Antibody variants at the loop and helix face of a Flavobacteriales thioredoxin

A lysine stood out at the site studied here, a positive charge in a loop just ahead of a helix rich in acidic side chains. The target was the thiol reductase thioredoxin from Flavobacteriales, and the binder was an antibody Fv. All structures were models, and computation rather than experiment decided whether an edit strengthened binding, weakened it or left it alone.

Target sequence: MIELKEDNLGEVLSKTDKVLVQYGAGWCGNCRIMKPKFKKFAAENPNASFYYVDAEKLPKSRQYADVSNLPTFAAFEKGKIIGQVQTNKLQVLKDFVDEVASN

Starting Fv: VH: QVQLPESGPRLVKPSETLSLTCSVSGEDDSMGNDYWTWIRQHPGKGLEWIGNINPKETINYSPSLKTRLTISIDTSKNQFYLRLNSATAADTAVYYCARANFMVLRFKPILTGMDVWGQGTTVTVSS VL: DIVMTQSPLSLPVTPGEPASISCRSSQSLVDSRGRNFLDWYLQKPGQSPQLLIYLLRRRKSGVPDRFSGSGSGTYFTLKISRVEAEDVGVYYCMQNVGRSATFGQGTKVEIK

Here is the predicted structure of the unmutated complex.
């Protein structure tokens, strides 16, 4: 899992077929709880690229998904969003990742 | 811990409307992140799916009940509702509410099971 | 409507032995990406139903691994590798591939 440092998610999406993103912020308690779980799923799914995006610090990268609350998890194929979930439930995130990364 | 108590009148007269409320407690997520479902079980019989609702996506009804059935939701009260018009004795059952998780992938909702159920409430339709 | 048919309707079991319940659907439950929209529920005596398995083979968190789901298309099986006394109750399959769901009739599992 890569923490995006520059506000350039668009460049990542143009180069990579399958991308999953956790949108979060430093003050977000559920983001801190879910981040280690997302990192574990990244290690288990090497055929997809996993990113963490600070939705407050990286406003251009935020605009690729509907980030109405945090955490938001978004999935992209061939540069296009194919789905998202807003959840603090581990099983929901796992099912989302498995459906995206296994295909 | 998420709880889904069902409430409403336990006795309904024939031809009147059966009305139930499911109150959602212990959920710290938006109700829009799940499908909210009604199921019933007639005395000595199996489960019958009635319908579900998600405020962001759709309302779906069992075809056999559709003409008499309304499901609605009030997210500000954390409640969703069942109305079944023109009740008959055949509507006598235990009524359950349940939460179904889902995700949307490639513009299609994928439901991942009814993981939390209410305790059930018995409704008798009798004169 | 998709009709779901379970067999057997009554299944007496001996603890420690395997058990198997089948479910057939009148229409295919598989989508274009190979997902089978088939769930299994258990209603223990005097209790509300509980989810065991969803999307054919995914176990709900906390469900023991002695429960497994299999099948494809129109024929599905729930297996219990070693039945325990706490496994008694009525098992239901359910499809959710369309806009409405339907349950099977139920299979009552009880100790012989």
């Amino acid at each position: 899992m890569i923490e995006l440092k520059e506000d350039n998610l668009g460049e990542v999406l143009s180069k990579t077929d399958k991308v999953l993103v956790q949108y979060g912020a430093g003050w977000c308690g559920n983001c801190r709880i879910m981040k280690p779980k997302f990192k574990k799923f990244a290690a288990e799914n090497p055929n997809a690229s996993f990113y963490y995006v600070d939705a407050e610090k990286l406003p251009k990268s935020r605009q690729y998904a509907d980030v109405s609350n945090l955490p938001t998890f978004a999935a992209f194929e061939k540069g296009k969003i194919i789905g998202q979930v807003q959840t603090n439930k581990l099983q929901v995130l796992k099912d989302f990742v498995d459906e995206v990364a296994s295909n | 811990q998420v709880q889904l108590p069902e409430s409403g009148p336990r006795l309904v007269k024939p031809s009147e409307t059966l009305s139930l409320t499911c109150s959602v407690s212990g959920e710290d997520d938006s109700m829009g992140n799940d499908y909210w479902t009604w199921i019933r079980q007639h005395p000595g019989k199996g489960l019958e799916w009635i319908g579900n609702i998600n405020p962001k996506e759709t309302i779906n009804y069992s075809p056999s009940l559709k003409t008499r059935l309304t499901i609605s939701i009030d997210t500000s009260k954390n409640q969703f509702y069942l109305r079944l018009n023109s009740a008959t004795a055949a509507d006598t059952a235990v009524y359950y509410c349940a939460r179904a998780n889902f995700m949307v992938l490639r513009f299609k909702p994928i439901l991942t099971g009814m993981d939390v159920w209410g305790q059930g409430t018995t409704v008798t339709v009798s004169s | 409507d998709i009709v779901m048919t379970q067999s057997p309707l009554s299944l007496p079991v001996t603890p420690g032995e395997p058990a198997s319940i089948s479910c057939r659907s009148s229409q295919s439950l598989v989508d274009s990406r190979g997902r089978n929209f088939l769930d299994w529920y258990l209603q223990k005596p005097g209790q509300s139903p509980q989810l065991l398995i969803y999307l054919l083979r995914r176990r709900k968190s906390g469900v023991p691994d002695r429960f497994s789901g299999s099948g494809s298309g129109t024929y599905f099986t729930l297996k219990i590798s070693r039945v325990e006394a706490e496994d008694v109750g009525v098992y239901y399959c359910m499809q959710n591939v369309g806009r409405s769901a339907t349950f099977g009739q139920g299979t009552k599992v009880e100790i012989k």

Binder residues carry the prefix H: or L: for the heavy or light chain, and target residues carry none. Numbering runs sequentially along each chain and follows no antibody convention.

In the starting model that lysine, Lys89, formed salt bridges with H:Glu27 and H:Asp34 of CDR-H1, although the like charge of H:Arg99 also lay nearby. CDR-H3 spanned a target strand and the helix, with H:Asn101 against Val92, H:Met103 and H:Leu105 against Phe96 and its neighbours, and H:Arg106 beside Ile82. The light chain met the helix through L:Arg35, L:Tyr54 and L:Arg58, chiefly at Asp95 and Glu99. Each variant was made from, and compared with, the best design up to that point, called the parent sequence.

1. With H:Arg106 changed to Gln in CDR-H3, predicted affinity rose. The arginine had formed a salt bridge with Glu77 and rested against Ile82. Glutamine gave up both but kept the main-chain hydrogen bond to Ile82. Elsewhere, H:Val104 gained a backbone hydrogen bond with Gln84, H:Met103 reached Val85 and H:Lys56 bonded to Ser68, while H:Leu105 left Ile82 and H:Asn33 lost its bond to the Gln86 backbone. The shorter, neutral side chain may have let the loop settle along the target strand, a fit worth more than the salt bridge. This variant became the parent sequence.

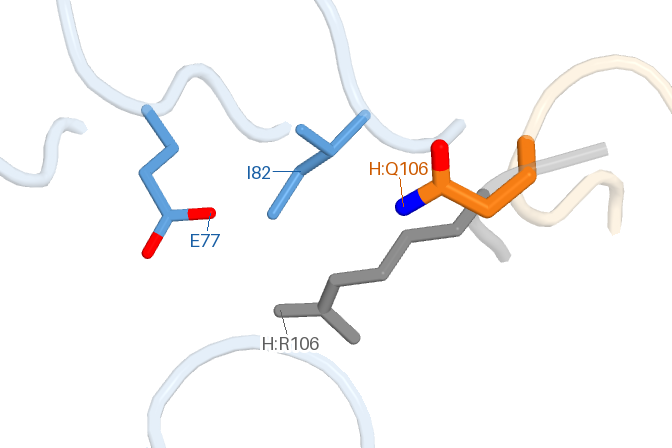
H:Arg106 to Gln is shown with Glu77 and Ile82, with the old side chain in gray, the new one in orange and target residues in blue. Throughout, dashed lines are the polar contacts of just the one model drawn; a bond that most other predictions lack is treated as absent in the text.

2. The edit H:Glu27 to Trp, in CDR-H1, was predicted to weaken binding. Glutamate had paired with Lys89, whereas tryptophan found no lasting partner on the target. An indole ring offers a large surface but no negative charge, so the loss of the ion pair was the likely cost. The parent sequence was retained.

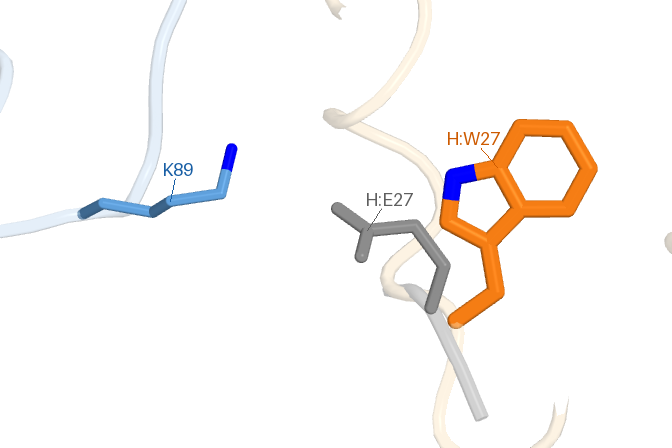
H:Glu27 to Trp is shown with Lys89.

3. A variant carrying H:Asp29 to Arg, in the same loop, came out behind in the prediction. The aspartate had hydrogen-bonded to the backbone of Asn88. Arginine made no persistent contact, and the salt bridge between H:Glu27 and Lys89 disappeared as well. A small carboxylate can accept a hydrogen bond from a backbone amide, which the arginine side chain cannot, and a positive charge was probably unwelcome so near the lysine. The edit was dropped.

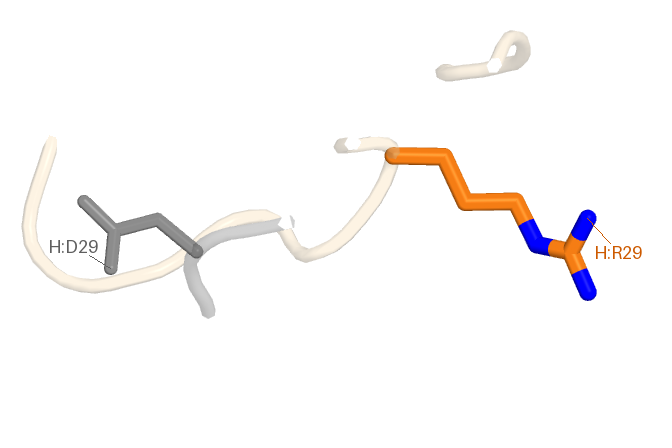
H:Asp29 to Arg is shown with the old binder superposed on the new pose, with no target residue near enough to be drawn.

4. Changing H:Val104 to Ala in CDR-H3 made the modelled interface deteriorate sharply. The backbone hydrogen bond with Gln84 survived, and the losses appeared elsewhere: H:Glu27 parted from Lys89 and H:Lys56 from Ser68, while H:Asn33 exchanged its packing against Gln86 for a hydrogen bond. Valine, being β-branched, favours an extended backbone, so it may have held the loop in a shape on which the other contacts depended. Valine was kept.

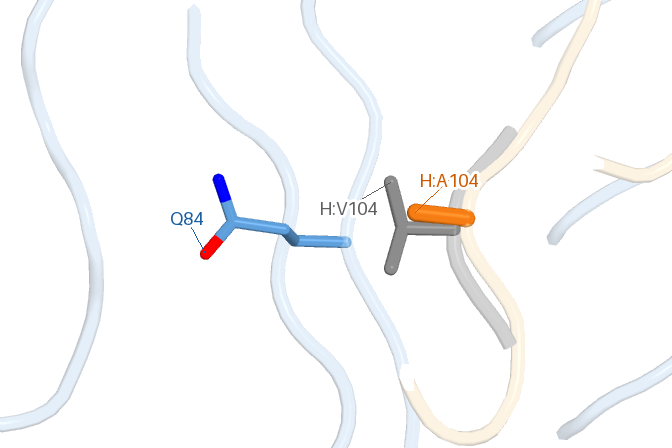
H:Val104 to Ala is shown with Gln84.

5. The neighbouring edit, H:Met103 to Ala, was predicted to destabilize the complex severely. Methionine had lain against Val85, Asp95, Phe96 and Glu99, between the strand and the helix. The alanine variant could not be placed on the target with confidence, so its contacts remained uncertain. A long, flexible, nonpolar side chain can mould itself to such a surface, and a methyl group presumably left too much of it uncovered. The parent sequence stood.

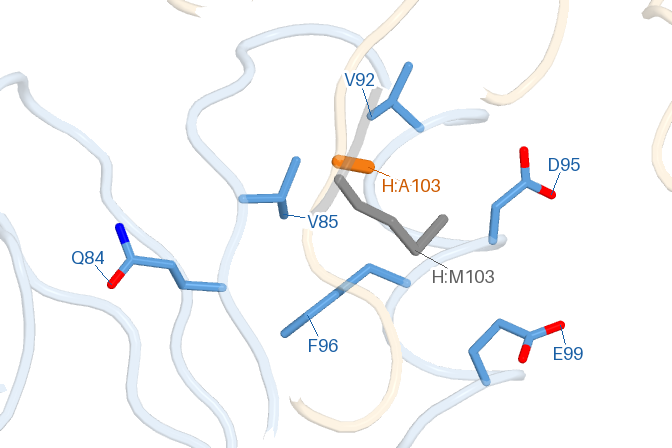
H:Met103 to Ala is shown with the variant superposed on the earlier design's pose, among Gln84, Val85, Val92, Asp95, Phe96 and Glu99.

6. Predicted affinity fell steeply when H:Phe107, further along CDR-H3, was changed to Ile. The phenyl ring had leaned on Ile81 of the target strand. Isoleucine made no stable contact, and the pairing of H:Glu27 with Lys89 was also lost. Since both side chains are hydrophobic, the reach and flat face of the ring seemed to be what mattered. The edit was not carried forward.

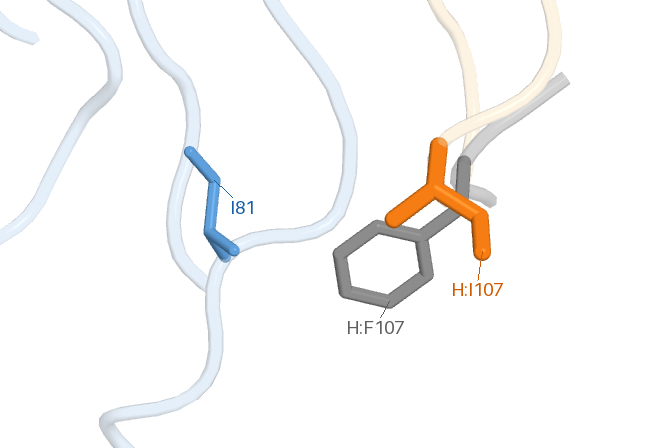
H:Phe107 to Ile is shown with Ile81.

7. The variant with H:Phe107 changed to Thr was predicted to bind more weakly than the parent sequence. Threonine likewise failed to engage Ile81, and the salt bridge from H:Glu27 to Lys89 again broke. Both replacements were shorter and β-branched, consistent with a need for the ring's size and shape. The contacts did not explain why the polar threonine cost less than isoleucine. Phenylalanine stayed.

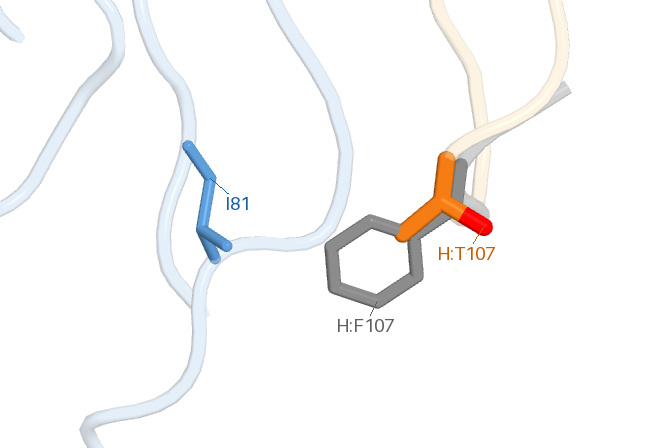
H:Phe107 to Thr is shown with Ile81.

8. In CDR-L2, the edit L:Arg58 to Ser came out far behind in the prediction. Arginine had lain along Asp95 and formed salt bridges with Asp95, Asp98 and Glu99, the acidic face of the helix. With serine, the model gave no trustworthy arrangement of the complex. A short, neutral side chain could probably neither reach these carboxylates nor offset their charge. The variant was set aside.

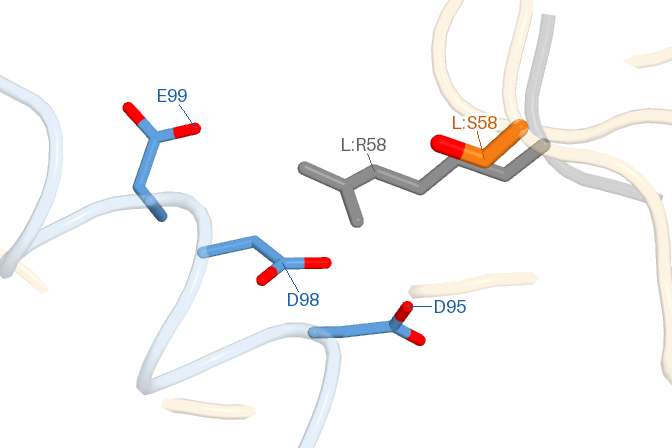
L:Arg58 to Ser is shown with Asp95, Asp98 and Glu99.

9. The edit H:Val104 to Asn led to a large fall in predicted affinity. As with alanine, the main-chain bond to Gln84 persisted, while H:Glu27 lost Lys89, H:Lys56 lost Ser68 and H:Asn33 no longer rested against Gln86. Asparagine is close to valine in size, but is polar and lacks the β-branch. The similar damage from such different replacements suggested that valine acted by shaping or supporting the loop. The parent sequence was unchanged.

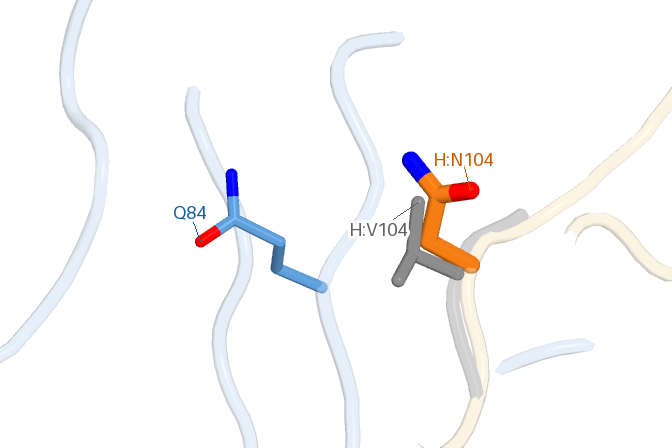
H:Val104 to Asn is shown with Gln84.

10. When H:Gly32 in CDR-H1 was changed to Asn, the modelled interface improved. Glycine had made no regular contact with the target, and asparagine only grazed Asn69, but the adjacent H:Asn33 gained a hydrogen bond to that residue. The benefit may therefore have been indirect, with a less flexible backbone helping to position the neighbouring amide. This variant, which also retained H:Gln106, became the parent sequence.

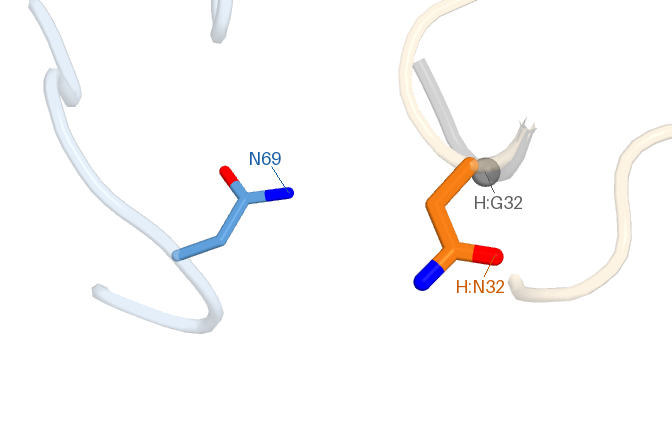
H:Gly32 to Asn is shown with Asn69.

11. Applied to this parent sequence, H:Glu27 to Trp lowered predicted affinity. The salt bridge to Lys89 gave way to a glancing contact with the ring. H:Asp29, which in the parent lay against Asn88 and also paired with Lys89, lost both interactions. Tryptophan had thus fared poorly in both backgrounds, suggesting that the glutamate supplied a useful charge and perhaps helped hold its part of the loop in place. The edit was again discarded.

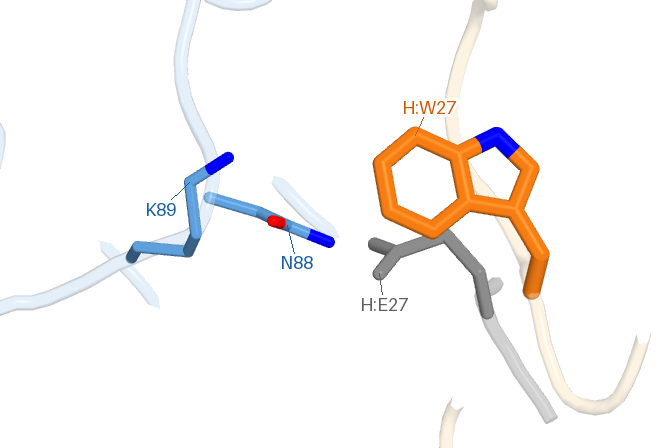
H:Glu27 to Trp is shown with Asn88 and Lys89.

12. The edit H:Asn33 to Asp was predicted to destabilize the complex greatly. Aspartate kept both the hydrogen bond to Asn69 and the packing against Gln86, so the contacts did not account for the result. The side chains have nearly the same shape, but aspartate is charged and cannot donate a hydrogen bond. One possibility was that partly burying a carboxylate among neutral polar residues carried a high desolvation cost. Asparagine was retained.

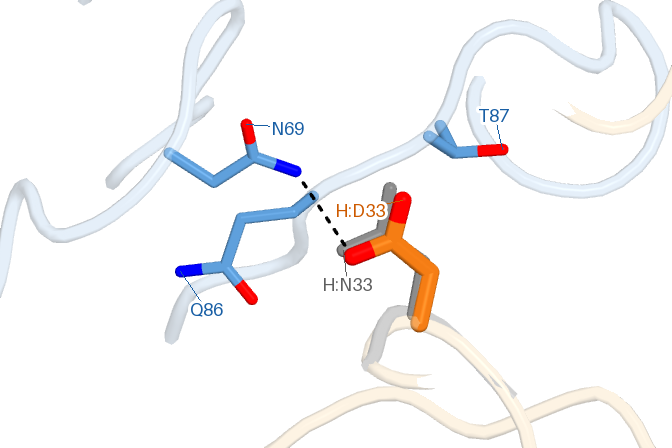
H:Asn33 to Asp is shown with Asn69, Gln86 and Thr87.

13. With L:Arg58 changed to Lys, predicted affinity was essentially unchanged. In this parent sequence, arginine lay against Asp95 and paired with Asp95 and Glu99. Lysine kept the interactions with Asp95 and took Asp98 in place of Glu99. Set beside the serine variant, this implied that the position needed a long, positive side chain, while the exact acidic partner mattered less. As there was no gain, arginine stayed.

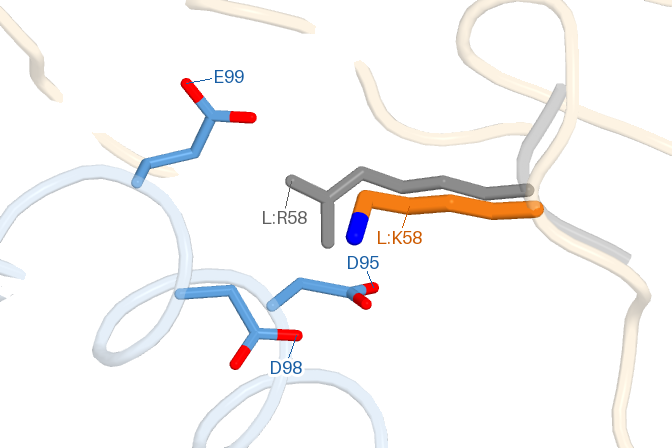
L:Arg58 to Lys is shown with Asp95, Asp98 and Glu99.

14. The variant with H:Asp29 changed to Ile was predicted to bind much more weakly. Isoleucine kept neither the contact with Asn88 nor the salt bridge to Lys89, and H:Asn33 lost its hold on Asn69 and Gln86. New hydrogen bonds, from H:Asn32 to Asn88 and from H:Asn101 to Lys89, did not compensate. Like the arginine variant, this pointed to a preference for a small acidic residue beside the polar target loop. The edit was rejected.

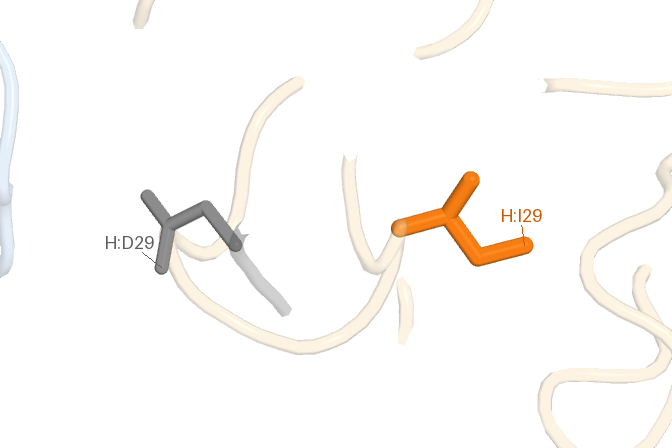
H:Asp29 to Ile is shown with the old binder superposed on the new pose, with no target residue within drawing range.

15. The edit H:Asp34 to Glu, in CDR-H1, came out about level in the prediction. Glutamate formed the same salt bridge with Lys89 as aspartate had. The flexible lysine could probably accommodate the extra methylene, making either acid suitable. The parent sequence was kept.

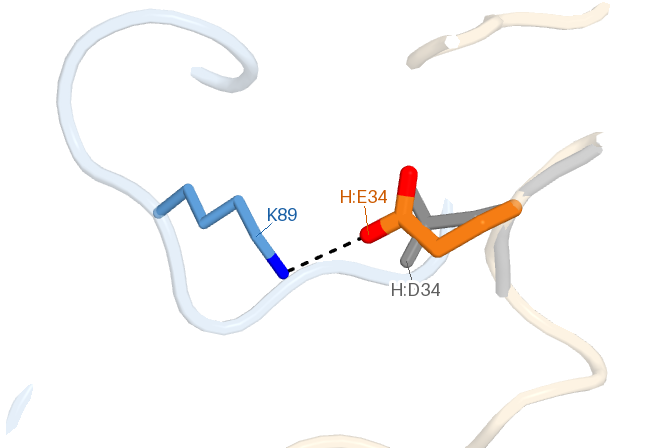
H:Asp34 to Glu is shown with Lys89.

The best design overall was that of variant 10, combining H:Arg106 to Gln with H:Gly32 to Asn. It came out far ahead of the starting Fv in the prediction, and its interface was modelled with confidence.

Final Fv: VH: QVQLPESGPRLVKPSETLSLTCSVSGEDDSMNNDYWTWIRQHPGKGLEWIGNINPKETINYSPSLKTRLTISIDTSKNQFYLRLNSATAADTAVYYCARANFMVLQFKPILTGMDVWGQGTTVTVSS VL: DIVMTQSPLSLPVTPGEPASISCRSSQSLVDSRGRNFLDWYLQKPGQSPQLLIYLLRRRKSGVPDRFSGSGSGTYFTLKISRVEAEDVGVYYCMQNVGRSATFGQGTKVEIK

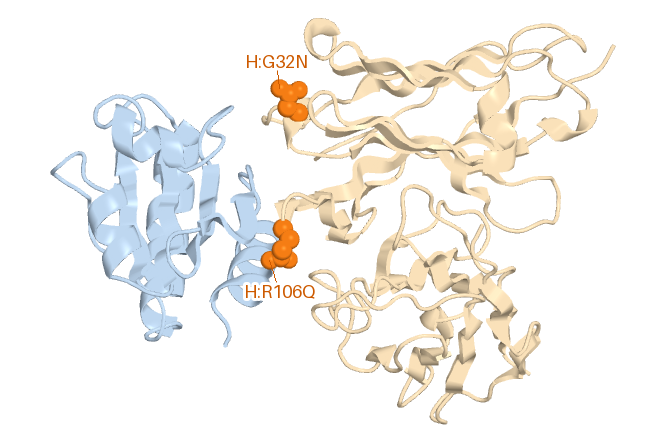
The whole final complex is shown with the target in pale blue, the binder in pale orange and the side chains that differ from the start as orange spheres.

Taken together, the predictions favoured a binder that matched each part of this site in kind. Around Lys89 they favoured acids: glutamate at H:27, aspartate at H:29 and either at H:34. Near Asn69 and Gln86 they favoured neutral amides at H:32 and H:33. Along the strand and its junction with the helix, they favoured a long nonpolar methionine at H:103, valine at H:104, glutamine over arginine at H:106 and an aromatic ring at H:107, with CDR-H3 bonded backbone to backbone with Ile82 and Gln84. The acidic helix called for arginine or lysine at L:58, alongside L:Arg35 and L:Tyr54, whose contacts persisted but were never tested by an edit. The changes to avoid were trading the acids at H:27 or H:29 for hydrophobic or basic residues, placing a negative charge at H:33, replacing H:Val104 with a smaller or polar residue, and shortening the side chains at H:103, H:107 or L:58.